# Reading an antibody interface on a bacterial VapC toxin

We start with an antibody Fv, modelled against a bacterial VapC family toxin from a type II toxin-antitoxin system.

Target: MKGKMPGTYLLDTAPLIYLMSNEDSVPSAVRRELADPGSEVFYSQISLWEIQIKYQLGKLPMSDEPAVVLPRELARYGFTKLDLTDAGIFGLSRLPSVHRDPFDRLLIVQAKLTGSTLVSPDKIFSKYPITIFW

Starting design: VH: QVQLVQSGAEVKKPGASVKLSCKASGYTFTDYRMNWVRQAPGQGLEWIGRILLLFSYISYAQKFQGRATLTADESTSTAYMELSSLRSEDTAVYFCARRERKLYPPPFDYWGQGTLVTVSS VL: DIQMTQSPSSLSASVGDRVTITCRASQSSSTPLNWYQQKPGKAPKLLIYATSNLYSGVPSRFSGSGSGTDFTLTISSLQPEDFATYYCQQSYSGPFTFGQGTKVEIK

Modelled complex:
């Protein structure tokens, strides 16, 4: 649409899983925007870490190990990986102390550093100076 | 060549259960979600639910919550649908249909031949 | 849930007629819509996907259009093999709902 900038998006862990599994848990407007060929869709290395933990705890069943499943699925959807960097880690010192979840806080820094809109249903993110889309 | 081959017709009494199968061939089973749809005689199409094995995600239409159970076996590329506490209104042809796994909404591009389930006293 | 309402429920037409079937979605999500053809005793066949895209092998006399909540399937010149029941479907958000069907019969 005219006046709409090309979107740059960073997926929170839950939406990343939903898009590959139960897409109905992602609002249709969000799914349409992410599917636009002009959109740039990132996932974080932090989300891979969180998925691995959940899998080992038995909280995220999969047909095989995350190391086998995730590379194929992420390639299928065309998502671009964001690596965790030193700047990403040290950027935590500049975040307000809203909550304690280290995965969430690292995602926020990555969204700020890349100028990305964070795709997440979690209302806690609205308490930070980043753009949220849900 | 894509094929979805379903199990044969079933005759059941009220209160019984039925388990139907849908064997897929000609494509990578886990690249698609498997859906189940039924059609009562002279009636329209009614979506029952879907399954994706990779994440063990299953969803059902509200009408079938608690009665329908979807399973699948990747090693045999076979999807199953079990319906319990059968009633005469469950008499229908039951179809499996595949749906590609994509961000934008794909159609049901291939359907099984259907399995008639008759529930009579 | 998105409800799909088809109109008409049935129609009678002659070979060569232009046939139009409409489908209305209960929500204006701009969700693409699919059309299926079903003959008695057979599984549905995909005709149109994403509102207007003709599925492989489907004759060009079939076309789809629409936006918002209102969608149309058109058969430009009805053939003997087109006497069937037609269903619209939204497959964007579960539950994946179908219209109630439109039966196209010989006049």
């Amino acid at each position: 649409m005219k006046g709409k900038m090309p979107g740059t998006y960073l997926l929170d862990t839950a939406p990343l899983i939903y898009l590959m599994s139960n897409e109905d848990s992602v609002p249709s407007a969000v799914r349409r925007e992410l599917a636009d060929p002009g959109s740039e869709v990132f996932y974080s290395q932090i989300s891979l870490w969180e998925i691995q933990i959940k899998y080992q705890l038995g909280k995220l069943p999969m047909s095989d190990e995350p190391a086998v499943v995730l590379p194929r699925e992420l390639a299928r959807y065309g998502f671009t990986k964001l690596d965790l960097t030193d700047a990403g880690i040290f950027g935590l010192s500049r975040l307000p102390s809203v909550h304690r979840d280290p995965f969430d806080r690292l995602l926020i820094v990555q969204a700020k550093l890349t100028g990305s809109t964070l795709v997440s249903p979690d209302k806690i993110f609205s308490k930070y100076p980043i753009t949220i889309f849900w | 060549q894509v094929q979805l081959v379903q199990s044969g017709a079933e005759v059941k009494k009220p209160g019984a259960s039925v388990k139907l199968s849908c064997k897929a061939s000609g494509y990578t089973f886990t690249d698609y979600r498997m859906n189940w749809v039924r059609q009562a005689p002279g009636q329209g199409l009614e979506w029952i639910g879907r399954i994706l094995l990779l994440f063990s995600y299953i969803s059902y239409a509200q009408k079938f919550q608690g009665r329908a159970t979807l399973t699948a076996d990747e090693s045999t590329s076979t999807a199953y649908m079990e319906l319990s506490s059968l009633r005469s209104e469950d008499t229908a042809v039951y179809f499996c249909a595949r749906r590609e796994r994509k961000l934008y909404p794909p159609p049901f591009d291939y359907w099984g031949q259907g399995t008639l389930v008759t529930v009579s006293s | 849930d998105i409800q799909m309402t088809q109109s008409p429920s049935s129609l009678s037409a002659s070979v060569g007629d232009r046939v139009t079937i409409t489908c209305r979605a209960s929500q204006s999500s701009s969700t693409p819509l699919n059309w299926y053809q079903q003959k008695p005793g057979k599984a549905p066949k995909l005709l149109i996907y994403a509102t207007s895209n003709l599925y492989s092998g489907v004759p060009s006399r079939f076309s789809g259009s629409g936006s918002g909540t209102d969608f149309t399937l058109t058969i430009s010149s009805l053939q003997p093999e087109d006497f069937a029941t037609y269903y619209c479907q939204q497959s964007y958000s579960g539950p994946f709902t179908f219209g109630q069907g439109t039966k196209v019969e010989i006049k």

Every structure and binding verdict here comes from computation, with no experiment behind it. Binder residues are marked HC for heavy chain or LC for light chain, and unmarked residues are the target's. Numbering runs sequentially along each chain.

The Fv sits on a largely helical surface. In CDR-H3, HC Leu103 rests in a hydrophobic patch formed by Leu19, Leu34, Ala35, Tyr77 and Phe79. In CDR-H2, HC Leu54 and HC Phe55 pack around Val69. Salt bridges join HC Arg33 and HC Arg99 to Glu23, and HC Arg50 to Asp24, while CDR-L3 lies along Asp24, Ser28 and Arg31. This is our first baseline, the design to beat.

## 1. HC D31G/L53Y

With HC D31G/L53Y, the binder is predicted to be looser than the baseline. HC Asp31, in CDR-H1, packs against Arg76 and forms a salt bridge with it, and glycine can do neither. HC Leu53 only grazes Ser63. The lost charge pair is a plausible cause, but the variant has no reliable pose to inspect.

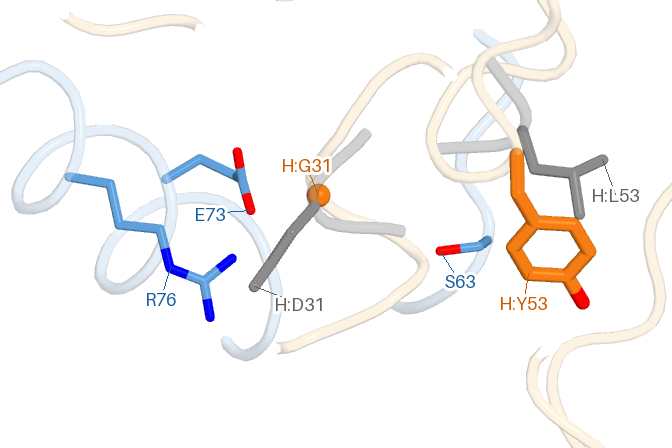
HC D31G/L53Y beside Ser63, Glu73 and Arg76, with old side chains gray, new ones orange and target residues blue. Dashes in these pictures mark polar contacts in a single prediction; the text follows the consensus of the predictions, so the two can differ.

## 2. HC R101E/L103Q

We change CDR-H3 with HC R101E/L103Q, and predicted binding declines. HC Arg101 pairs with Glu73 and hydrogen-bonds to the Met20 backbone, so glutamate would put acid against acid. Glutamine at HC 103 would bring a polar amide into the hydrophobic patch. Either could explain why no convincing pose emerges.

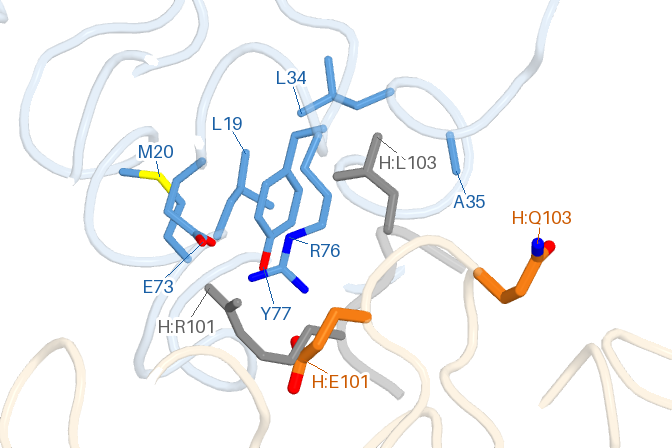
HC R101E/L103Q with Leu19, Met20, Leu34, Ala35, Glu73, Arg76 and Tyr77.

## 3. HC L52F and LC Y92F

Checked in silico, HC L52F with LC Y92F looks like a wash. HC Leu52 packs on Ser21, whereas phenylalanine only brushes Met20, Ser21 and Glu73. LC Phe92 keeps the tyrosine's packing on Ser28 and backbone hydrogen bond to Arg31, and adds packing on Arg31 and Arg32. Elsewhere, hydrogen bonds both come and go, so gains and losses may cancel. We keep the baseline.

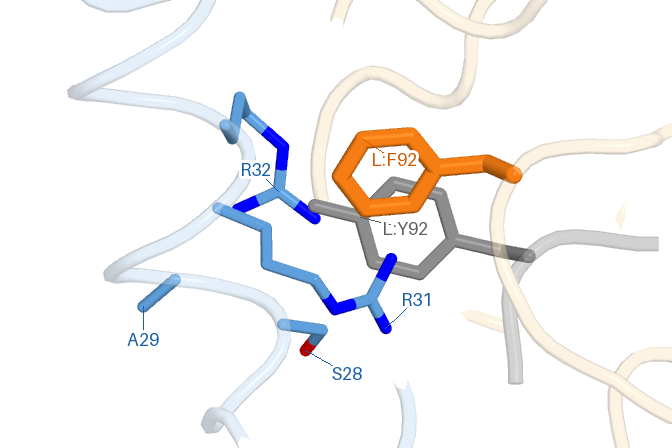
LC Y92F with Ser28, Ala29, Arg31 and Arg32.

## 4. HC R101P and LC Y92S

Basically, HC R101P with LC Y92S pushes predicted binding downward. Proline cannot replace the arginine's salt bridge to Glu73, and it constrains the loop. Serine gives up the ring that lies against Ser28. These remain inferences, because the model cannot place this variant with confidence.

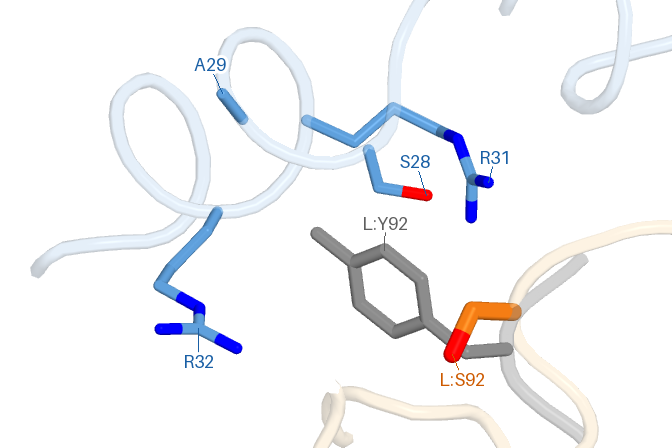
LC Y92S with Ser28, Ala29, Arg31 and Arg32.

## 5. HC L54F/L103Y

HC L54F/L103Y against the baseline: predicted weaker. HC Leu54 packs on Val69 and Glu73 while its backbone hydrogen-bonds to that of Ser63. Both mutations put rings where leucines already fit, and the pose becomes uncertain. Crowding at either site is a reasonable guess.

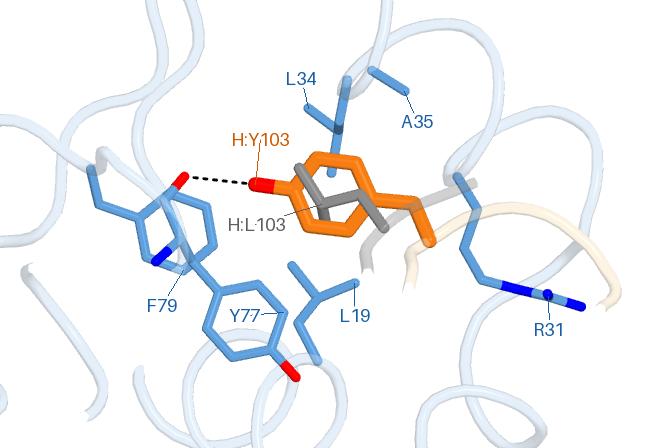
HC L103Y with Leu19, Arg31, Leu34, Ala35, Tyr77 and Phe79.

## 6. HC L52R and LC F96L

HC L52R with LC F96L gives a binder that is likely looser in the model. Arginine puts a long, charged side chain where leucine meets Ser21. LC Phe96 has only slight contact with Asp24, though it might support neighboring loops. Without a dependable pose, we cannot separate the two effects.

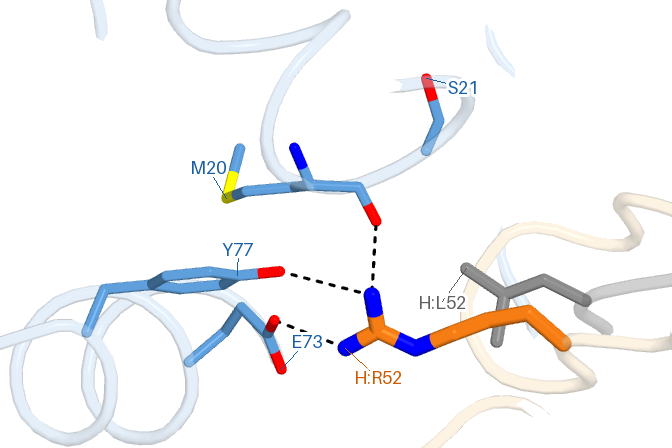
HC L52R with Met20, Ser21, Glu73 and Tyr77.

## 7. HC L52R/R99W

Now we make HC L52R/R99W, and the computed outcome is a decline. Tryptophan would relieve the like-charge approach of HC Arg99 to Arg31, but it sacrifices the salt bridge to Glu23. Again no pose is trustworthy. Arginine at HC 52 is shared with the previous design, which makes it a suspect, although it is never tested alone.

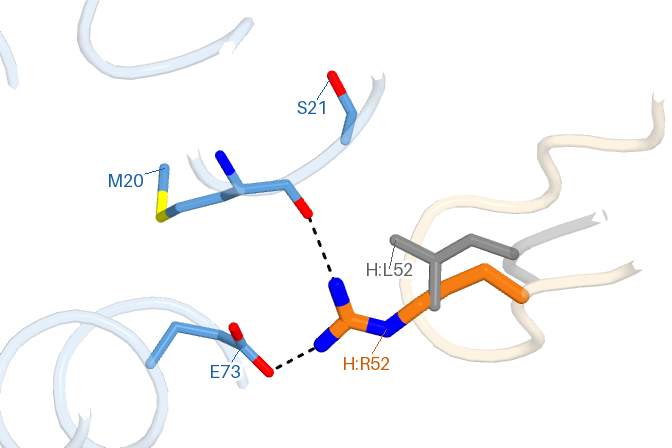
HC L52R with Met20, Ser21 and Glu73.

## 8. HC D31W/Y57S

In silico, HC D31W/Y57S looks like a downgrade, with no settled pose. Tryptophan offers bulk but no charge to pair with Arg76, and serine removes the CDR-H2 ring that packs on Asn22. Both small and large replacements for HC Asp31 have now appeared in losing designs, hinting that its charge matters.

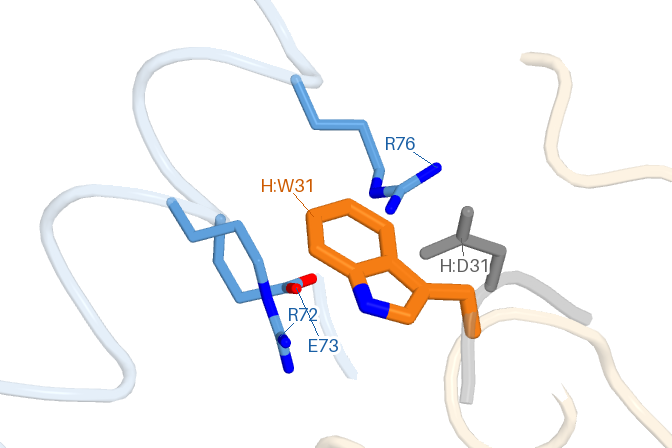
HC D31W, laid onto the earlier design's pose, with Arg72, Glu73 and Arg76.

## 9. HC R50K/L103Q

HC R50K/L103Q moves predicted binding downward, and the pose is again unclear. HC Arg50 engages both Asn22 and Asp24. Lysine keeps the charge but lacks the broad guanidinium group suited to bridging partners. Glutamine at HC 103 also returns, and may again be too polar for the patch.

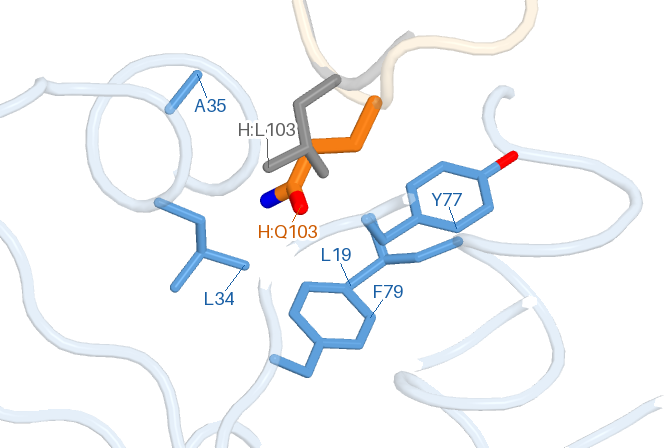
HC L103Q with Leu19, Leu34, Ala35, Tyr77 and Phe79.

## 10. HC I58T and LC Y92D

HC I58T with LC Y92D, against the baseline: predicted stronger. LC Asp92 keeps the backbone hydrogen bond to Arg31, gains a salt bridge to it, and hydrogen-bonds to Ser28 where tyrosine packed. HC Arg99 also no longer sits close to Arg31. HC 58 makes no steady contact before or after, so the new charge pair is the likelier explanation, though it is not isolated. Both mutations enter the baseline.

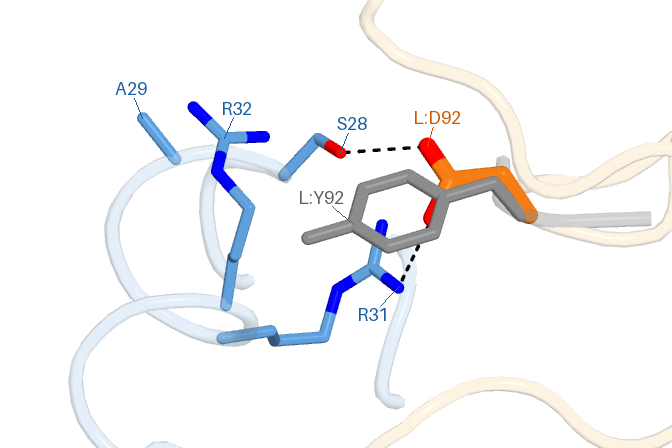
LC Y92D with Ser28, Ala29, Arg31 and Arg32.

## 11. HC L52Y and LC D92Y

With HC L52Y and LC D92Y, the binder is expected to be far looser than the new baseline. Restoring LC Tyr92 removes the acid that pairs with Arg31. Yet the starting design docks with that tyrosine and this one has no clear pose, so HC Tyr52, replacing a light touch on Met20 and Ser21, may contribute. The contacts do not explain why phenylalanine there was tolerated earlier.

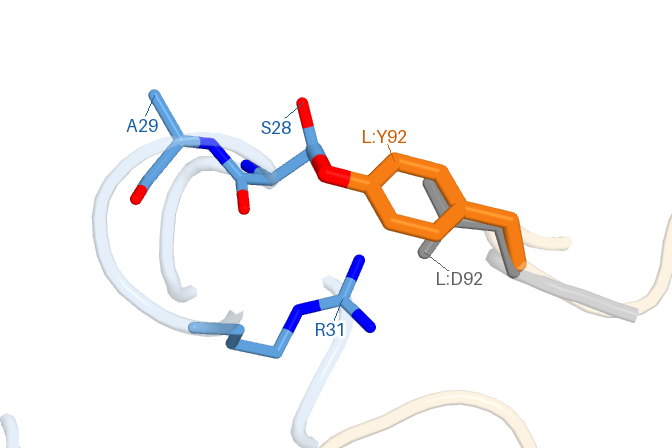
LC D92Y with Ser28, Ala29 and Arg31.

## 12. HC R33Y/P106V

We introduce HC R33Y/P106V, and the predicted outcome is a large improvement. In CDR-H1, HC Tyr33 keeps the hydrogen bond to the Ser21 backbone and trades the Glu23 salt bridge for a hydrogen bond plus packing. With HC Arg99 nearby to answer that charge, a ring may be more useful than another cation.

Neither proline nor valine at HC 106 steadily touches the target, but the swap could reshape CDR-H3, so credit stays shared. New hydrogen bonds link HC Arg101 to Tyr77 and LC Ser93 to Arg31, while some packing on Arg76 and Leu34 is lost. We carry both mutations forward.

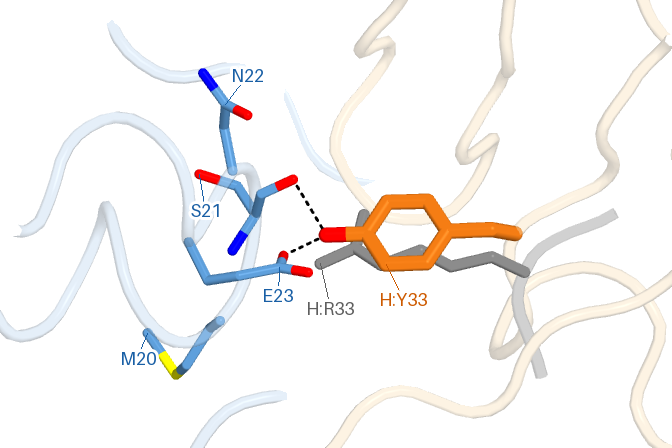
HC R33Y with Met20, Ser21, Asn22 and Glu23.

## 13. HC L52N/L103I/Y104G

Checked by computation, HC L52N/L103I/Y104G looks like an upgrade. HC Asn52 replaces packing on Ser21 with hydrogen bonds to the Met20 and Ser21 backbone, which a compact amide seems well placed to reach. HC Ile103 stays aliphatic, keeps the leucine's contacts, and extends them to Arg31 and Leu34. HC 104 just skims Ala35, whether tyrosine or glycine. HC Asp31 and HC Arg101 also gain packing on Arg76. All three mutations join the baseline, their individual shares unknown.

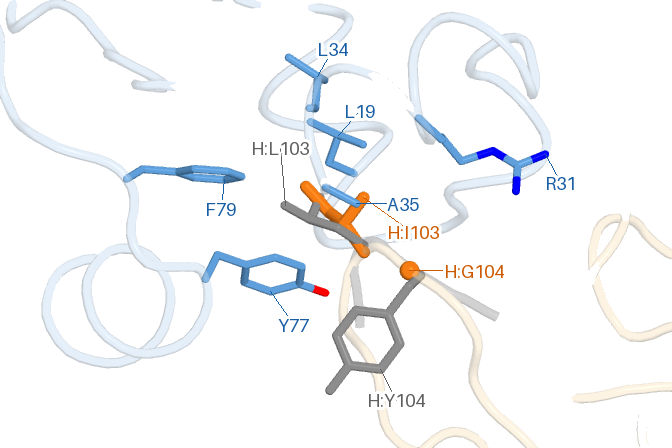
HC L103I/Y104G with Leu19, Arg31, Leu34, Ala35, Tyr77 and Phe79.

## 14. HC Y33K/Y57N and LC F96N

HC Y33K/Y57N with LC F96N drives predicted binding sharply downward. HC Lys33 forms a salt bridge with Glu23 but loses the tyrosine's packing and hydrogen bonds. HC Asn57 still packs on Asn22 but no longer hydrogen-bonds to it, as the baseline tyrosine does, and LC Asn96 loses touch with Asp24. CDR-H3 sheds contacts with Leu19 and Tyr77. Even a new salt bridge from HC Glu100 to Arg76 apparently cannot compensate.

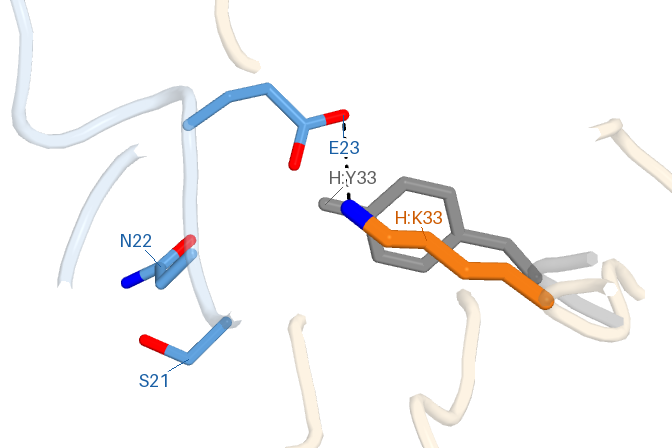
HC Y33K with Ser21, Asn22 and Glu23.

## What this target asks of a binder

The best overall is design 13, carrying HC R33Y/L52N/I58T/L103I/Y104G/P106V and LC Y92D. It has a confidently modelled interface and is predicted to bind far better than the start.

Final design: VH: QVQLVQSGAEVKKPGASVKLSCKASGYTFTDYYMNWVRQAPGQGLEWIGRINLLFSYTSYAQKFQGRATLTADESTSTAYMELSSLRSEDTAVYFCARRERKIGPVPFDYWGQGTLVTVSS VL: DIQMTQSPSSLSASVGDRVTITCRASQSSSTPLNWYQQKPGKAPKLLIYATSNLYSGVPSRFSGSGSGTDFTLTISSLQPEDFATYYCQQSDSGPFTFGQGTKVEIK

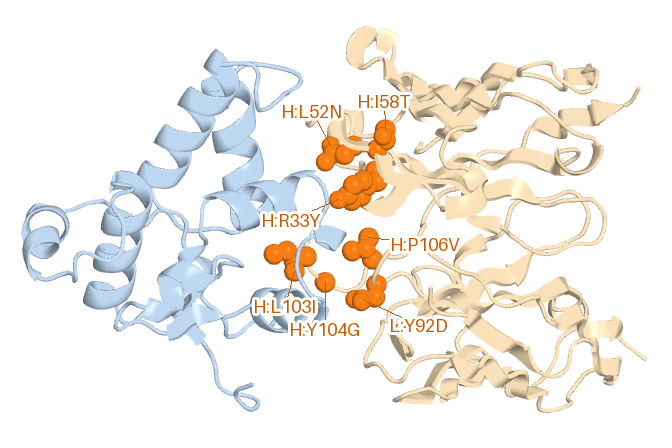
The whole final complex, with the target pale blue, the binder pale orange and side chains that differ from the start as orange spheres.

Bearing in mind that mutations always came in combination, the predictions favor a branched aliphatic side chain at HC 103 for the hydrophobic patch, with HC Leu54 and HC Phe55 packing alongside. Along Met20 to Glu23, they favor shaped hydrogen bonding from HC Tyr33, HC Asn52 and HC Tyr57.

They also favor matched charges: acids at HC 31 for Arg72 and Arg76 and at LC 92 for Arg31, and arginines at HC 50, 99 and 101 for Asp24, Glu23 and Glu73. They argue against glutamine or tyrosine at HC 103, arginine or tyrosine at HC 52, removing those matched charges, and giving up HC Tyr33 merely to gain a salt bridge.